# Side-chain preferences of a nanobody directed at a PEGA domain-containing protein

A helical arginine, met by three residues of a single binder loop, distinguished the site examined on this PEGA domain-containing protein from Myxococcota. The binder was a 120-residue nanobody. Every structure and binding outcome described here came from computation rather than experiment.

Target sequence: MSFVTRTLAGLAIVLSTSAAVVACRPAAEPRTVSMRMVGSPANASVTIDDIFVGRLDIVAARGVALPVGTHRVSVEAPGYLPWDKIVEAKEGAGPVRLEVRLVATPD

Starting nanobody: QVQLVESGGALVQPGGSLRLSCAASGFISGLTEDSWYRQAPGKEREWVAAIASILSYTSYEDSVKGRFTISRDDARNTVYLQMNSLKPEDTAVYYCARRDLLGVDGEEYWGQGTQVTVSS

Folding the sequences together gives this model.
């Protein structure tokens, strides 16, 4: 892109104008990766890094904006064996997708 | 209803320090990301620092690394920005923002801003 096209644009990156939010550099902003969950039971409790997030059905419906990095996702419900998994949220790797079907405790 | 209220902005000499506070109320989700932004006169608002509620995950814009520290007091539902070695280019209105991370389109809430002026 030539800055000369604008007669005075100094061969700058088009970091410039009115609706040009391009001047805000997202490279410095904190980044998140979407996480999608599906599974059962609907009333299971979802915890990420020891923070209670919500019920599995709500988390499945809304998704999570997961900060880049390594996270522990835990899902628990009464009468079921606990489930957990280490998940890595990587910029540019696409959404993290988890299928969680809790296994009932024996007996 | 969610509200964010900043405080602590002041006039300070170059090399000085300030601590900004962002008190939050009305929020119910435990999974959040809090940020500080600033807007100097005639410039677009720019991101400064962020902290997530999980893992005390922090990040900073390059020009403030080593000088600014973001922190969080969950008991008071308050986020802080400790600003050291202040420079005239740090002069701006500082805004806090909170993003609900439960939701891929997460709602973002903003405070009204607090003025920081670094001048002799």
């Amino acid at each position: 892109m030539s800055f000369v096209t604008r007669t005075l644009a100094g061969l700058a990156i088009v970091l410039s104008t009115s609706a040009a939010v391009v001047a805000c550099r997202p490279a410095a902003e904190p980044r998140t990766v979407s996480m999608r969950m599906v599974g059962s039971p609907a009333n299971a409790s979802v915890t990420i890094d020891d923070i209670f997030v919500g019920r599995l059905d709500i988390v499945a419906a809304r998704g999570v904006a997961l900060p880049v990095g390594t996270h522990r996702v835990s899902v628990e419900a009464p009468g079921y064996l606990p489930w957990d998994k280490i998940v890595e949220a990587k910029e540019g790797a696409g959404p993290v997708r988890l299928e969680v079907r809790l296994v009932a405790t024996p007996d | 209803q969610v509200q964010l209220v900043e405080s602590g902005g002041a006039l300070v000499q170059p090399g000085g320090s300030l601590r900004l506070s962002c008190a939050a109320s009305g929020f119910i989700s435990g999974l959040t990301e809090d940020s500080w932004y600033r807007q100097a006169p005639g410039k677009e608002r720019e991101w400064v620092a962020a902290i997530a509620s999980i893992l005390s995950y922090t990040s900073y814009e390059d020009s403030v690394k080593g000088r600014f520290t973001i922190s969080r007091d969950d008991a008071r539902n308050t986020v802080y920005l400790q600003m050291n070695s202040l420079k005239p280019e740090d002069t701006a209105v500082y805004y806090c923002a909170r993003r609900d991370l439960l939701g891929v389109d997460g709602e973002e809430y903003w405070g009204q801003g607090t003025q920081v002026t670094v001048s002799s």

Both chains were numbered sequentially, without an antibody numbering scheme. In the starting model, target Arg62 formed a salt bridge with binder Asp100 and backbone hydrogen bonds with Leu102 and Val104, all in CDR3. Binder Leu101 and Gly103 bonded through their backbones to target Ala65 and Gly63. In CDR2, Ile54 and Leu55 lay against target Asp49 and its neighbours, while Leu31 in CDR1 rested on target Val53. Each candidate was built from, and compared with, the best design so far, termed the reference.

## 1. Ser59Arg and Val104Ala

With arginine in place of Ser59 and alanine in place of Val104, the candidate was predicted to perform on par with the reference. Ser59 in CDR2 had no stable partner, whereas arginine brought a like charge near target Arg31. Ala104 gave up packing against target Ser34, Arg36 and Gly63 but kept the backbone bond to Arg62, and binder Ile54 lost target Ile48. Neither mutation was retained.

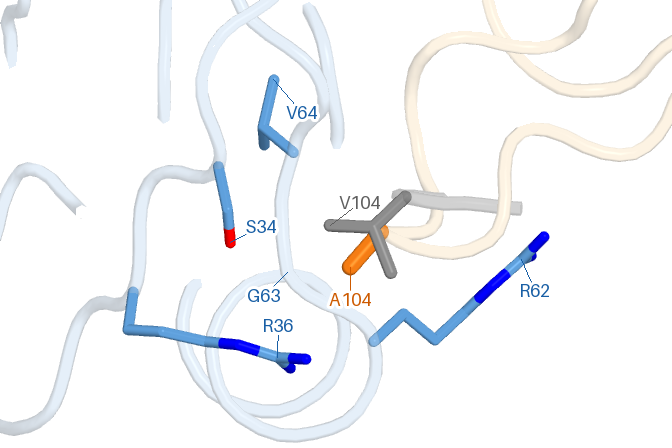
Alanine (orange) in place of Val104 (gray), with target Ser34, Arg36, Arg62, Gly63 and Val64 in blue. Dashes in these pictures mark polar contacts in a single prediction; the discussion ignores those that don't recur across predictions.

## 2. Ala52Phe

Predicted affinity increased with phenylalanine in place of Ala52. The CDR2 alanine had only grazed target Pro67, whereas the aromatic ring packed against it. Aromatic faces pair well with proline rings, which plausibly explained the gain. This candidate became the reference.

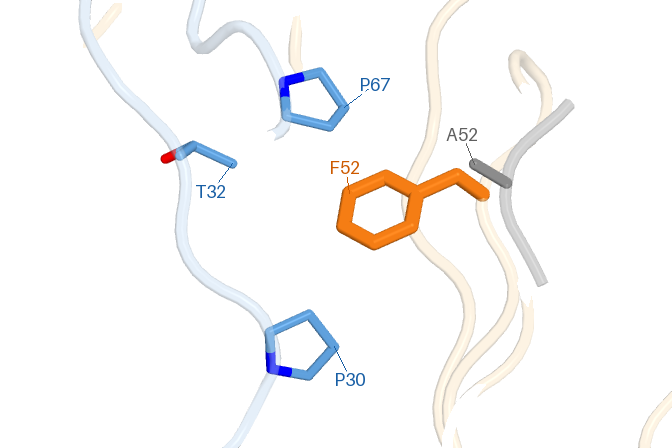
Phenylalanine in place of Ala52, with target Pro30, Thr32 and Pro67.

## 3. Arg99Tyr and Val104Ile

Tyrosine in place of Arg99, with isoleucine in place of Val104, was expected to weaken the complex greatly. In the reference, Arg99 lightly touched target Thr32 and Ala65, and Val104 lay against target Ser34, Arg36 and Gly63. The candidate could not be placed reliably on the target, so no contacts explained the loss, and it was discarded.

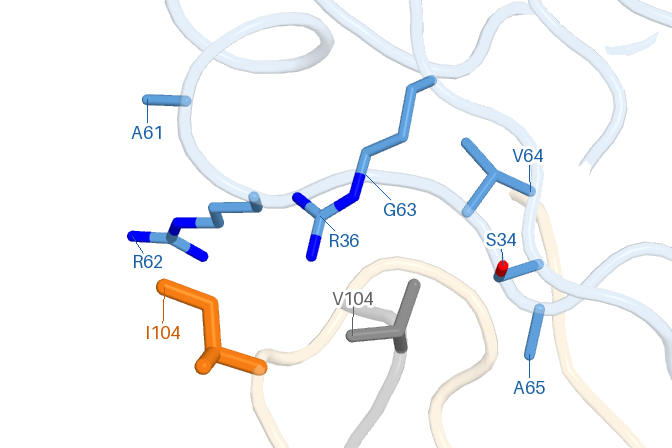
Isoleucine in place of Val104, laid onto the reference pose, with target Ser34, Arg36, Arg62 and Gly63.

## 4. Arg99Ser

Serine in place of Arg99 rendered the modelled binder less sticky toward the target. The arginine's slight contacts with target Thr32 and Ala65 disappeared, and serine made no lasting ones of its own. It was probably too short to reach across the interface, and Arg99 was kept.

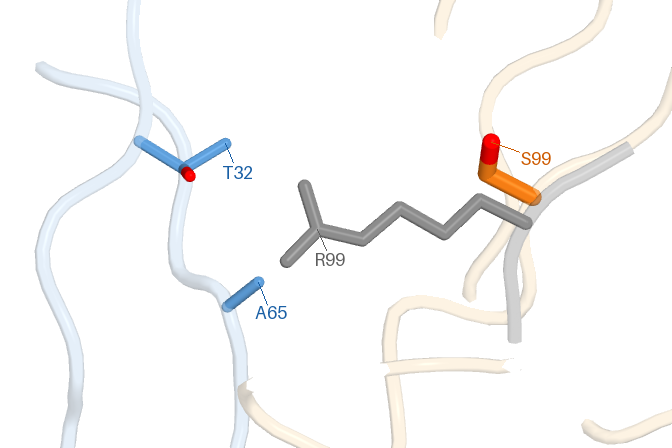
Serine in place of Arg99, with target Thr32 and Ala65.

## 5. Gly103Asp

With aspartate in place of Gly103, predicted binding stayed put. The backbone bond to target Gly63 persisted, aspartate added a salt bridge to target Arg62, and binder Val104 gained contact with target Val64. The cost of stripping water from the charges may have offset the new pairing. The reference was unchanged.

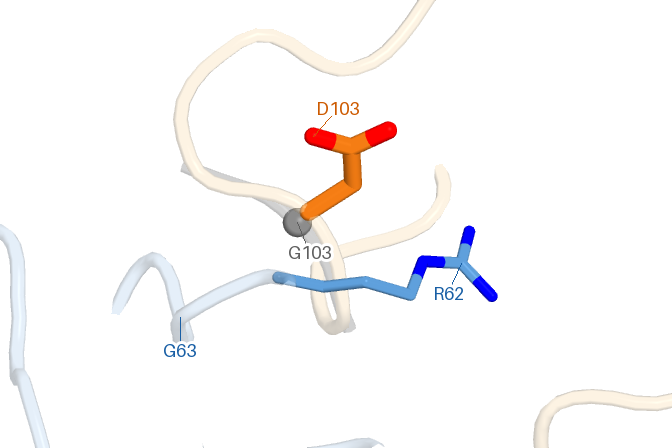
Aspartate in place of Gly103, with target Arg62 and Gly63.

## 6. Ser29Tyr and Leu101Phe

The candidate carrying tyrosine in place of Ser29 and phenylalanine in place of Leu101 was predicted to perform far worse than the reference. Ser29 in CDR1 had skimmed target Val53, while Leu101 had packed against target Ala65 and Pro67. Either ring might have been too bulky, but no dependable binding arrangement emerged to show this. Both mutations were dropped.

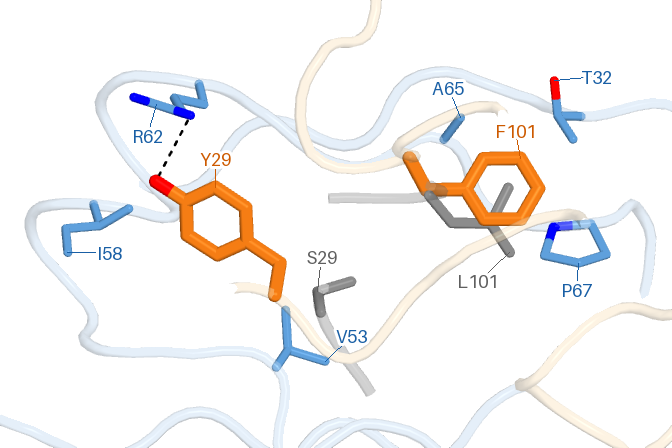
Phenylalanine in place of Leu101 and tyrosine in place of Ser29, with target Val53, Ala65 and Pro67.

## 7. Arg99His and Leu101His

With histidine in place of both Arg99 and Leu101, computed affinity decreased sharply. The original CDR3 residues had both bordered target Ala65, and histidine offered neither arginine's reach nor leucine's nonpolar surface. The complex was too uncertain to show which change mattered, and the reference stood.

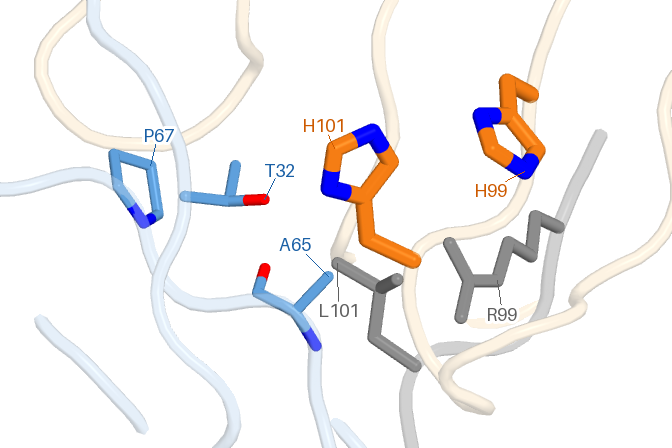
Histidine in place of both Arg99 and Leu101, with target Thr32, Ala65 and Pro67.

## 8. Glu33Pro and Ile54Val

Proline in place of Glu33, with valine in place of Ile54, was expected to weaken the complex severely. Glu33 in CDR1 had no regular partner, while Ile54 had covered target Asp49, Ile51 and Pro67. Proline could have distorted its loop and valine could have thinned the packing, but without a trustworthy pose the cause remained open. Neither was kept.

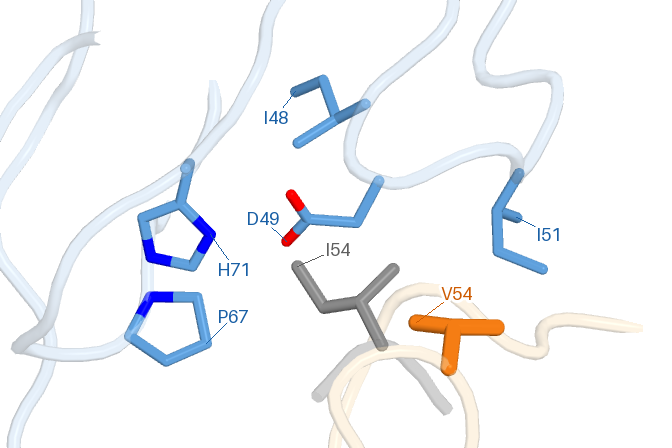
Valine in place of Ile54, laid onto the reference pose, with target Asp49, Ile51 and Pro67.

## 9. Leu31Phe and Val104Ala

Phenylalanine in place of Leu31 and alanine in place of Val104 made the modelled binder far less sticky. Phe31 reached beyond target Val53 to Ile48, Ile51 and Val64, while Ala104 kept only its backbone bond to target Arg62. Since Ala104 had been tolerated in candidate 1, the ring was the likelier cause, although its added contacts did not explain the decline. The candidate was set aside.

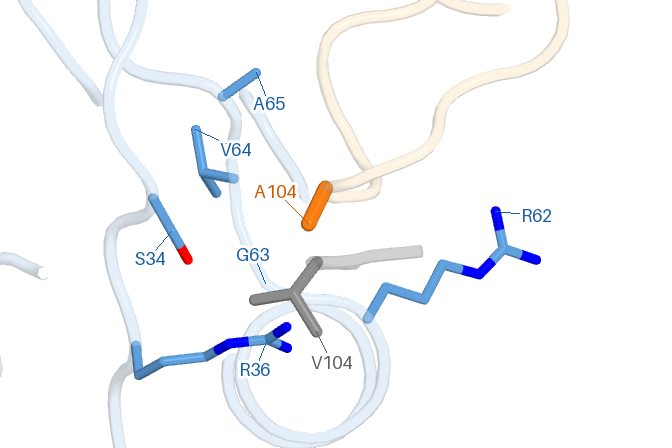
Alanine in place of Val104, with target Ser34, Arg36, Arg62 and Gly63.

## 10. Glu33Gln and Tyr57Arg

With glutamine in place of Glu33 and arginine in place of Tyr57, predicted binding went up. Neither original residue had engaged the target consistently. Gln33 now brushed target Pro30 and Thr32, and Arg57 in CDR2 skirted target Val68 through His71. Binder Leu55 also gained packing against target Asp49, and binder Arg99 a hydrogen bond to target Thr32.

A more positive binder may have suited a surface bearing Glu29 and Asp49, though neither mutation was tested alone. Both entered the reference.

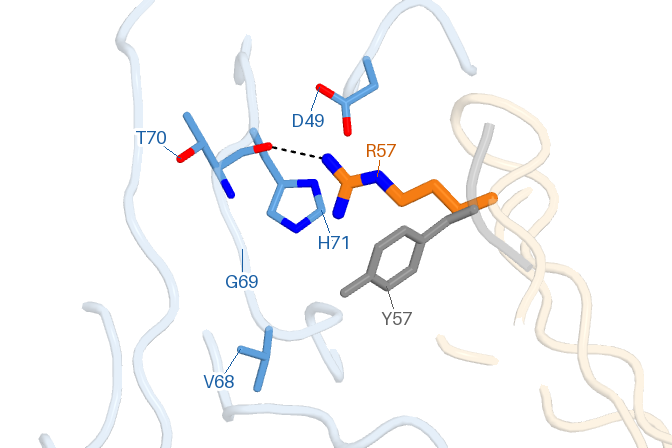
Arginine in place of Tyr57, with target Asp49 and Val68 through His71.

## 11. Gln33Leu and Glu108Arg

With leucine in place of Gln33 and arginine in place of Glu108, the candidate was predicted to outperform the reference. Both side chains converged on target Glu29. Leu33 packed against it, and Arg108 in CDR3 formed a salt bridge where glutamate had lacked a partner. Binder Ser35 gained packing and a hydrogen bond with the same residue, while Leu101 lost contact with target Pro67.

Enclosing the target glutamate while satisfying its charge probably accounted for the gain. The pair was carried forward as the reference.

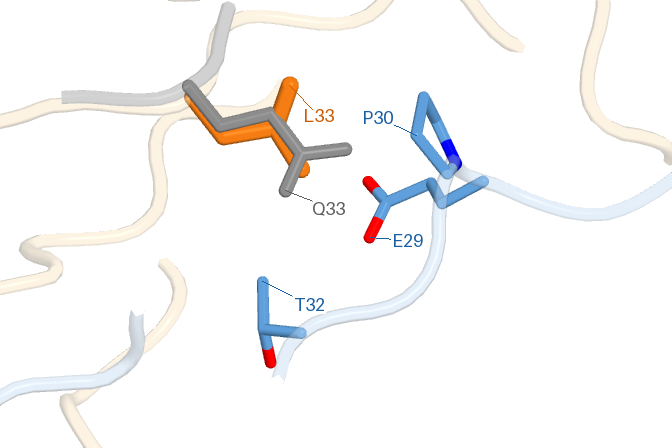
Leucine in place of Gln33, with target Glu29, Pro30 and Thr32.

## 12. Gly103Ser and Val104Ser

With serine in place of both Gly103 and Val104, computed affinity was maintained. The valine's packing was lost, but the backbone bonds to target Gly63 and Arg62 survived, suggesting that this stretch of CDR3 acted mainly through its main chain. The serines were not adopted.

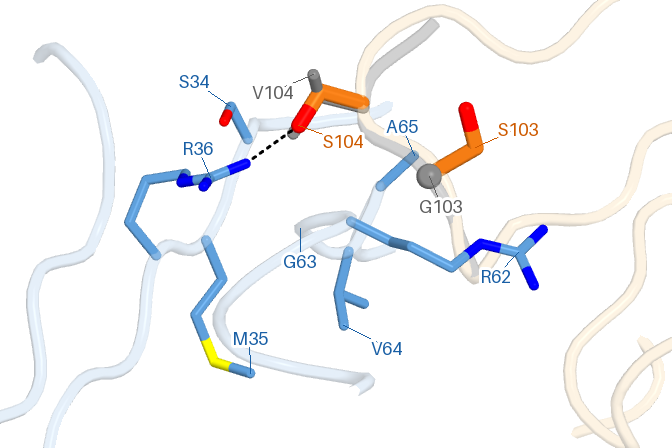
Serine in place of both Gly103 and Val104, with target Ser34, Arg36, Arg62 and Gly63.

## 13. Leu101Tyr

Tyrosine in place of Leu101 was expected to weaken the complex markedly. It preserved the leucine's backbone bond and packing with target Ala65 and also reached Thr32. However, binder Ser35, Phe52 and Ile54 lost their packing against target Glu29, Thr32 and Ile51, respectively. The ring appeared to make room for itself at their expense, and Leu101 was retained.

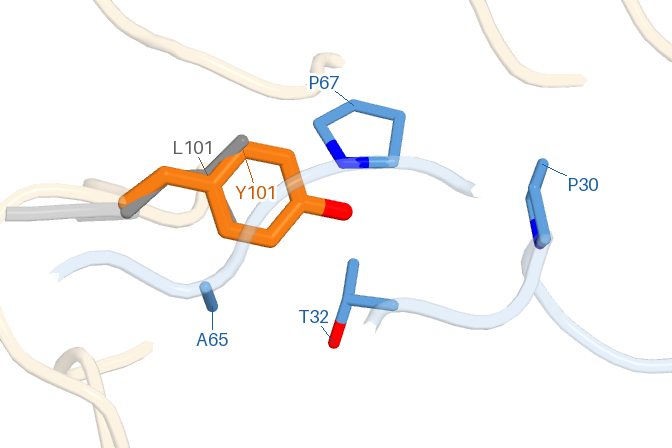
Tyrosine in place of Leu101, with target Pro30, Thr32, Ala65 and Pro67.

## 14. Ala50Phe and Arg99His

Phenylalanine in place of Ala50 and histidine in place of Arg99 left the modelled binder much less sticky. Phe50 in CDR2 met target Pro30, as alanine had, while His99 lost the hydrogen bond to target Thr32 and only grazed Glu29. Target Glu29 also lost its packing with binder Ser35 and its hydrogen bond with binder Tyr37, and Leu31 parted from target Val53. Either mutation could have unsettled the interface, and neither was kept.

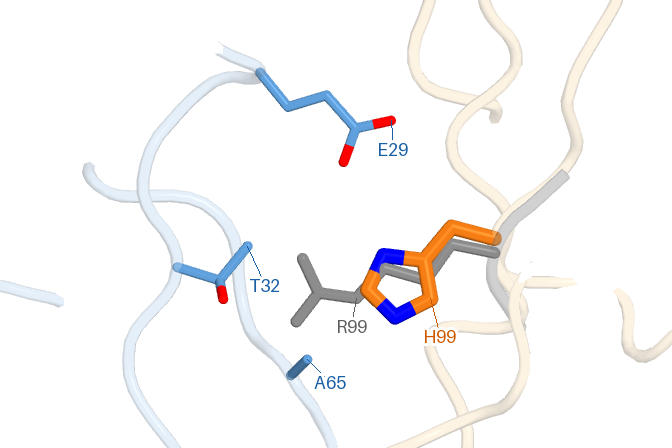
Histidine in place of Arg99, with target Glu29, Thr32 and Ala65.

## 15. Val104Ala

With alanine in place of Val104 as the sole mutation, predicted binding held steady. Packing against target Ser34, Arg36 and Gly63 again vanished while the backbone bond to Arg62 remained, supporting the inference that the valine side chain contributed little. The reference was left as it was.

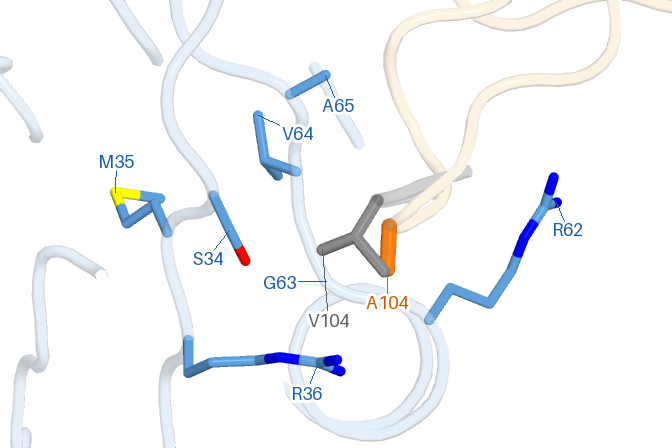
Alanine in place of Val104, with target Ser34 through Arg36 and Arg62 through Ala65.

## 16. Leu101Phe

The candidate with phenylalanine in place of Leu101 was predicted to perform far worse than the reference. The new residue kept both interactions with target Ala65 and added Thr32 and Pro67. Yet binder Phe52 lost target Thr32, and binder Arg57 lost a hydrogen bond to the backbone of target Val68. The parallel with tyrosine implicated aromatic bulk rather than the hydroxyl group, and the mutation was rejected.

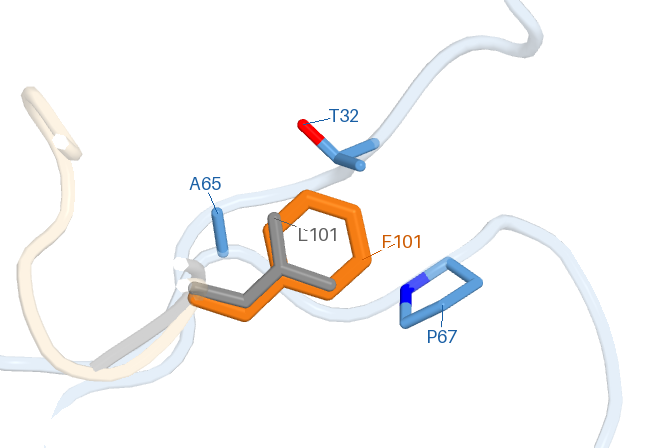
Phenylalanine in place of Leu101, with target Thr32, Ala65 and Pro67.

## 17. Leu31Met

Predicted affinity was maintained with methionine in place of Leu31. Methionine kept the contact with target Val53 and extended to Ile48 and Val64. Its flexible chain may have fitted this nonpolar patch more easily than the ring in candidate 9, but it offered no clear advantage and was not adopted.

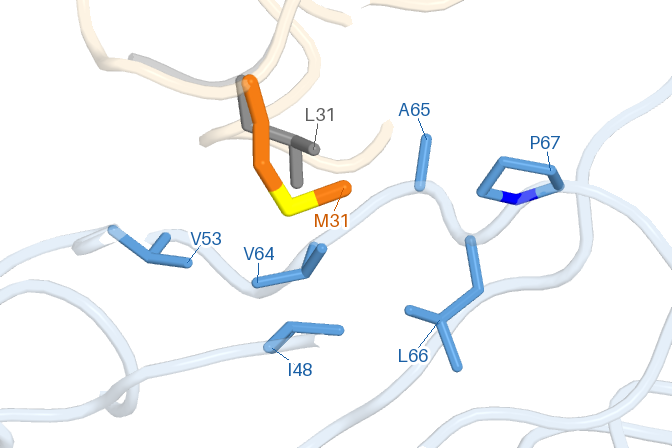
Methionine in place of Leu31, with target Ile48, Val53 and Val64.

## The resulting design and the preferences of the site

Candidate 11 was the best design overall and was predicted to bind far better than the starting nanobody, from which it differed by Leu33, Phe52, Arg57 and Arg108. Its interface was modelled with confidence.

Final nanobody: QVQLVESGGALVQPGGSLRLSCAASGFISGLTLDSWYRQAPGKEREWVAAIFSILSRTSYEDSVKGRFTISRDDARNTVYLQMNSLKPEDTAVYYCARRDLLGVDGERYWGQGTQVTVSS

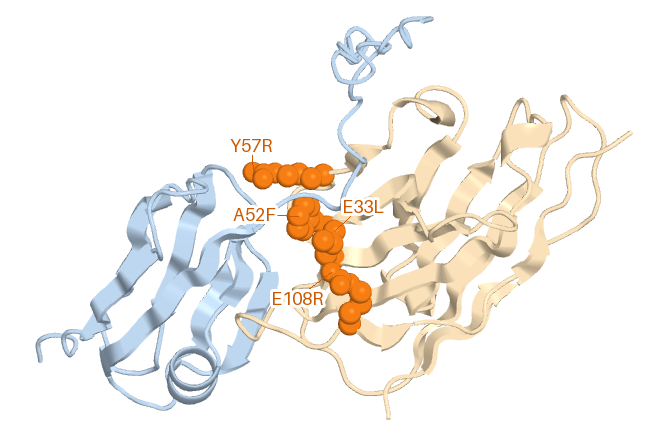
The final complex, with the target in pale blue, the binder in pale orange and side chains that differ from the start as orange spheres.

The predictions favored a binder that surrounded target Glu29 with a positive charge at position 108, a nonpolar side chain at 33, and hydrogen bonds from Ser35 and Tyr37, with framework Trp47 lying along the same target loop. In CDR2, they favored an aromatic ring at 52 against target Pro30, Thr32 and Pro67. Aliphatic Ile54 and Leu55 covered target Asp49, and Arg57, which arrived as one of a pair, bonded to the backbone of target Val68.

In CDR3, the preferred residues were arginine at 99, reaching target Thr32, and leucine at 101, while Leu102 covered target Val53, Val59 and Arg62. Positions 101, 103 and 104 supplied backbone bonds to target Ala65, Gly63 and Arg62, and the latter two tolerated several small side chains. Position 31 accepted leucine or methionine against target Val53.

The predictions argued against replacing Arg99, against aromatic rings at 101 and, less certainly, against one at 31. At both leucine positions, a side chain could touch more of the target while the modelled complex as a whole grew weaker.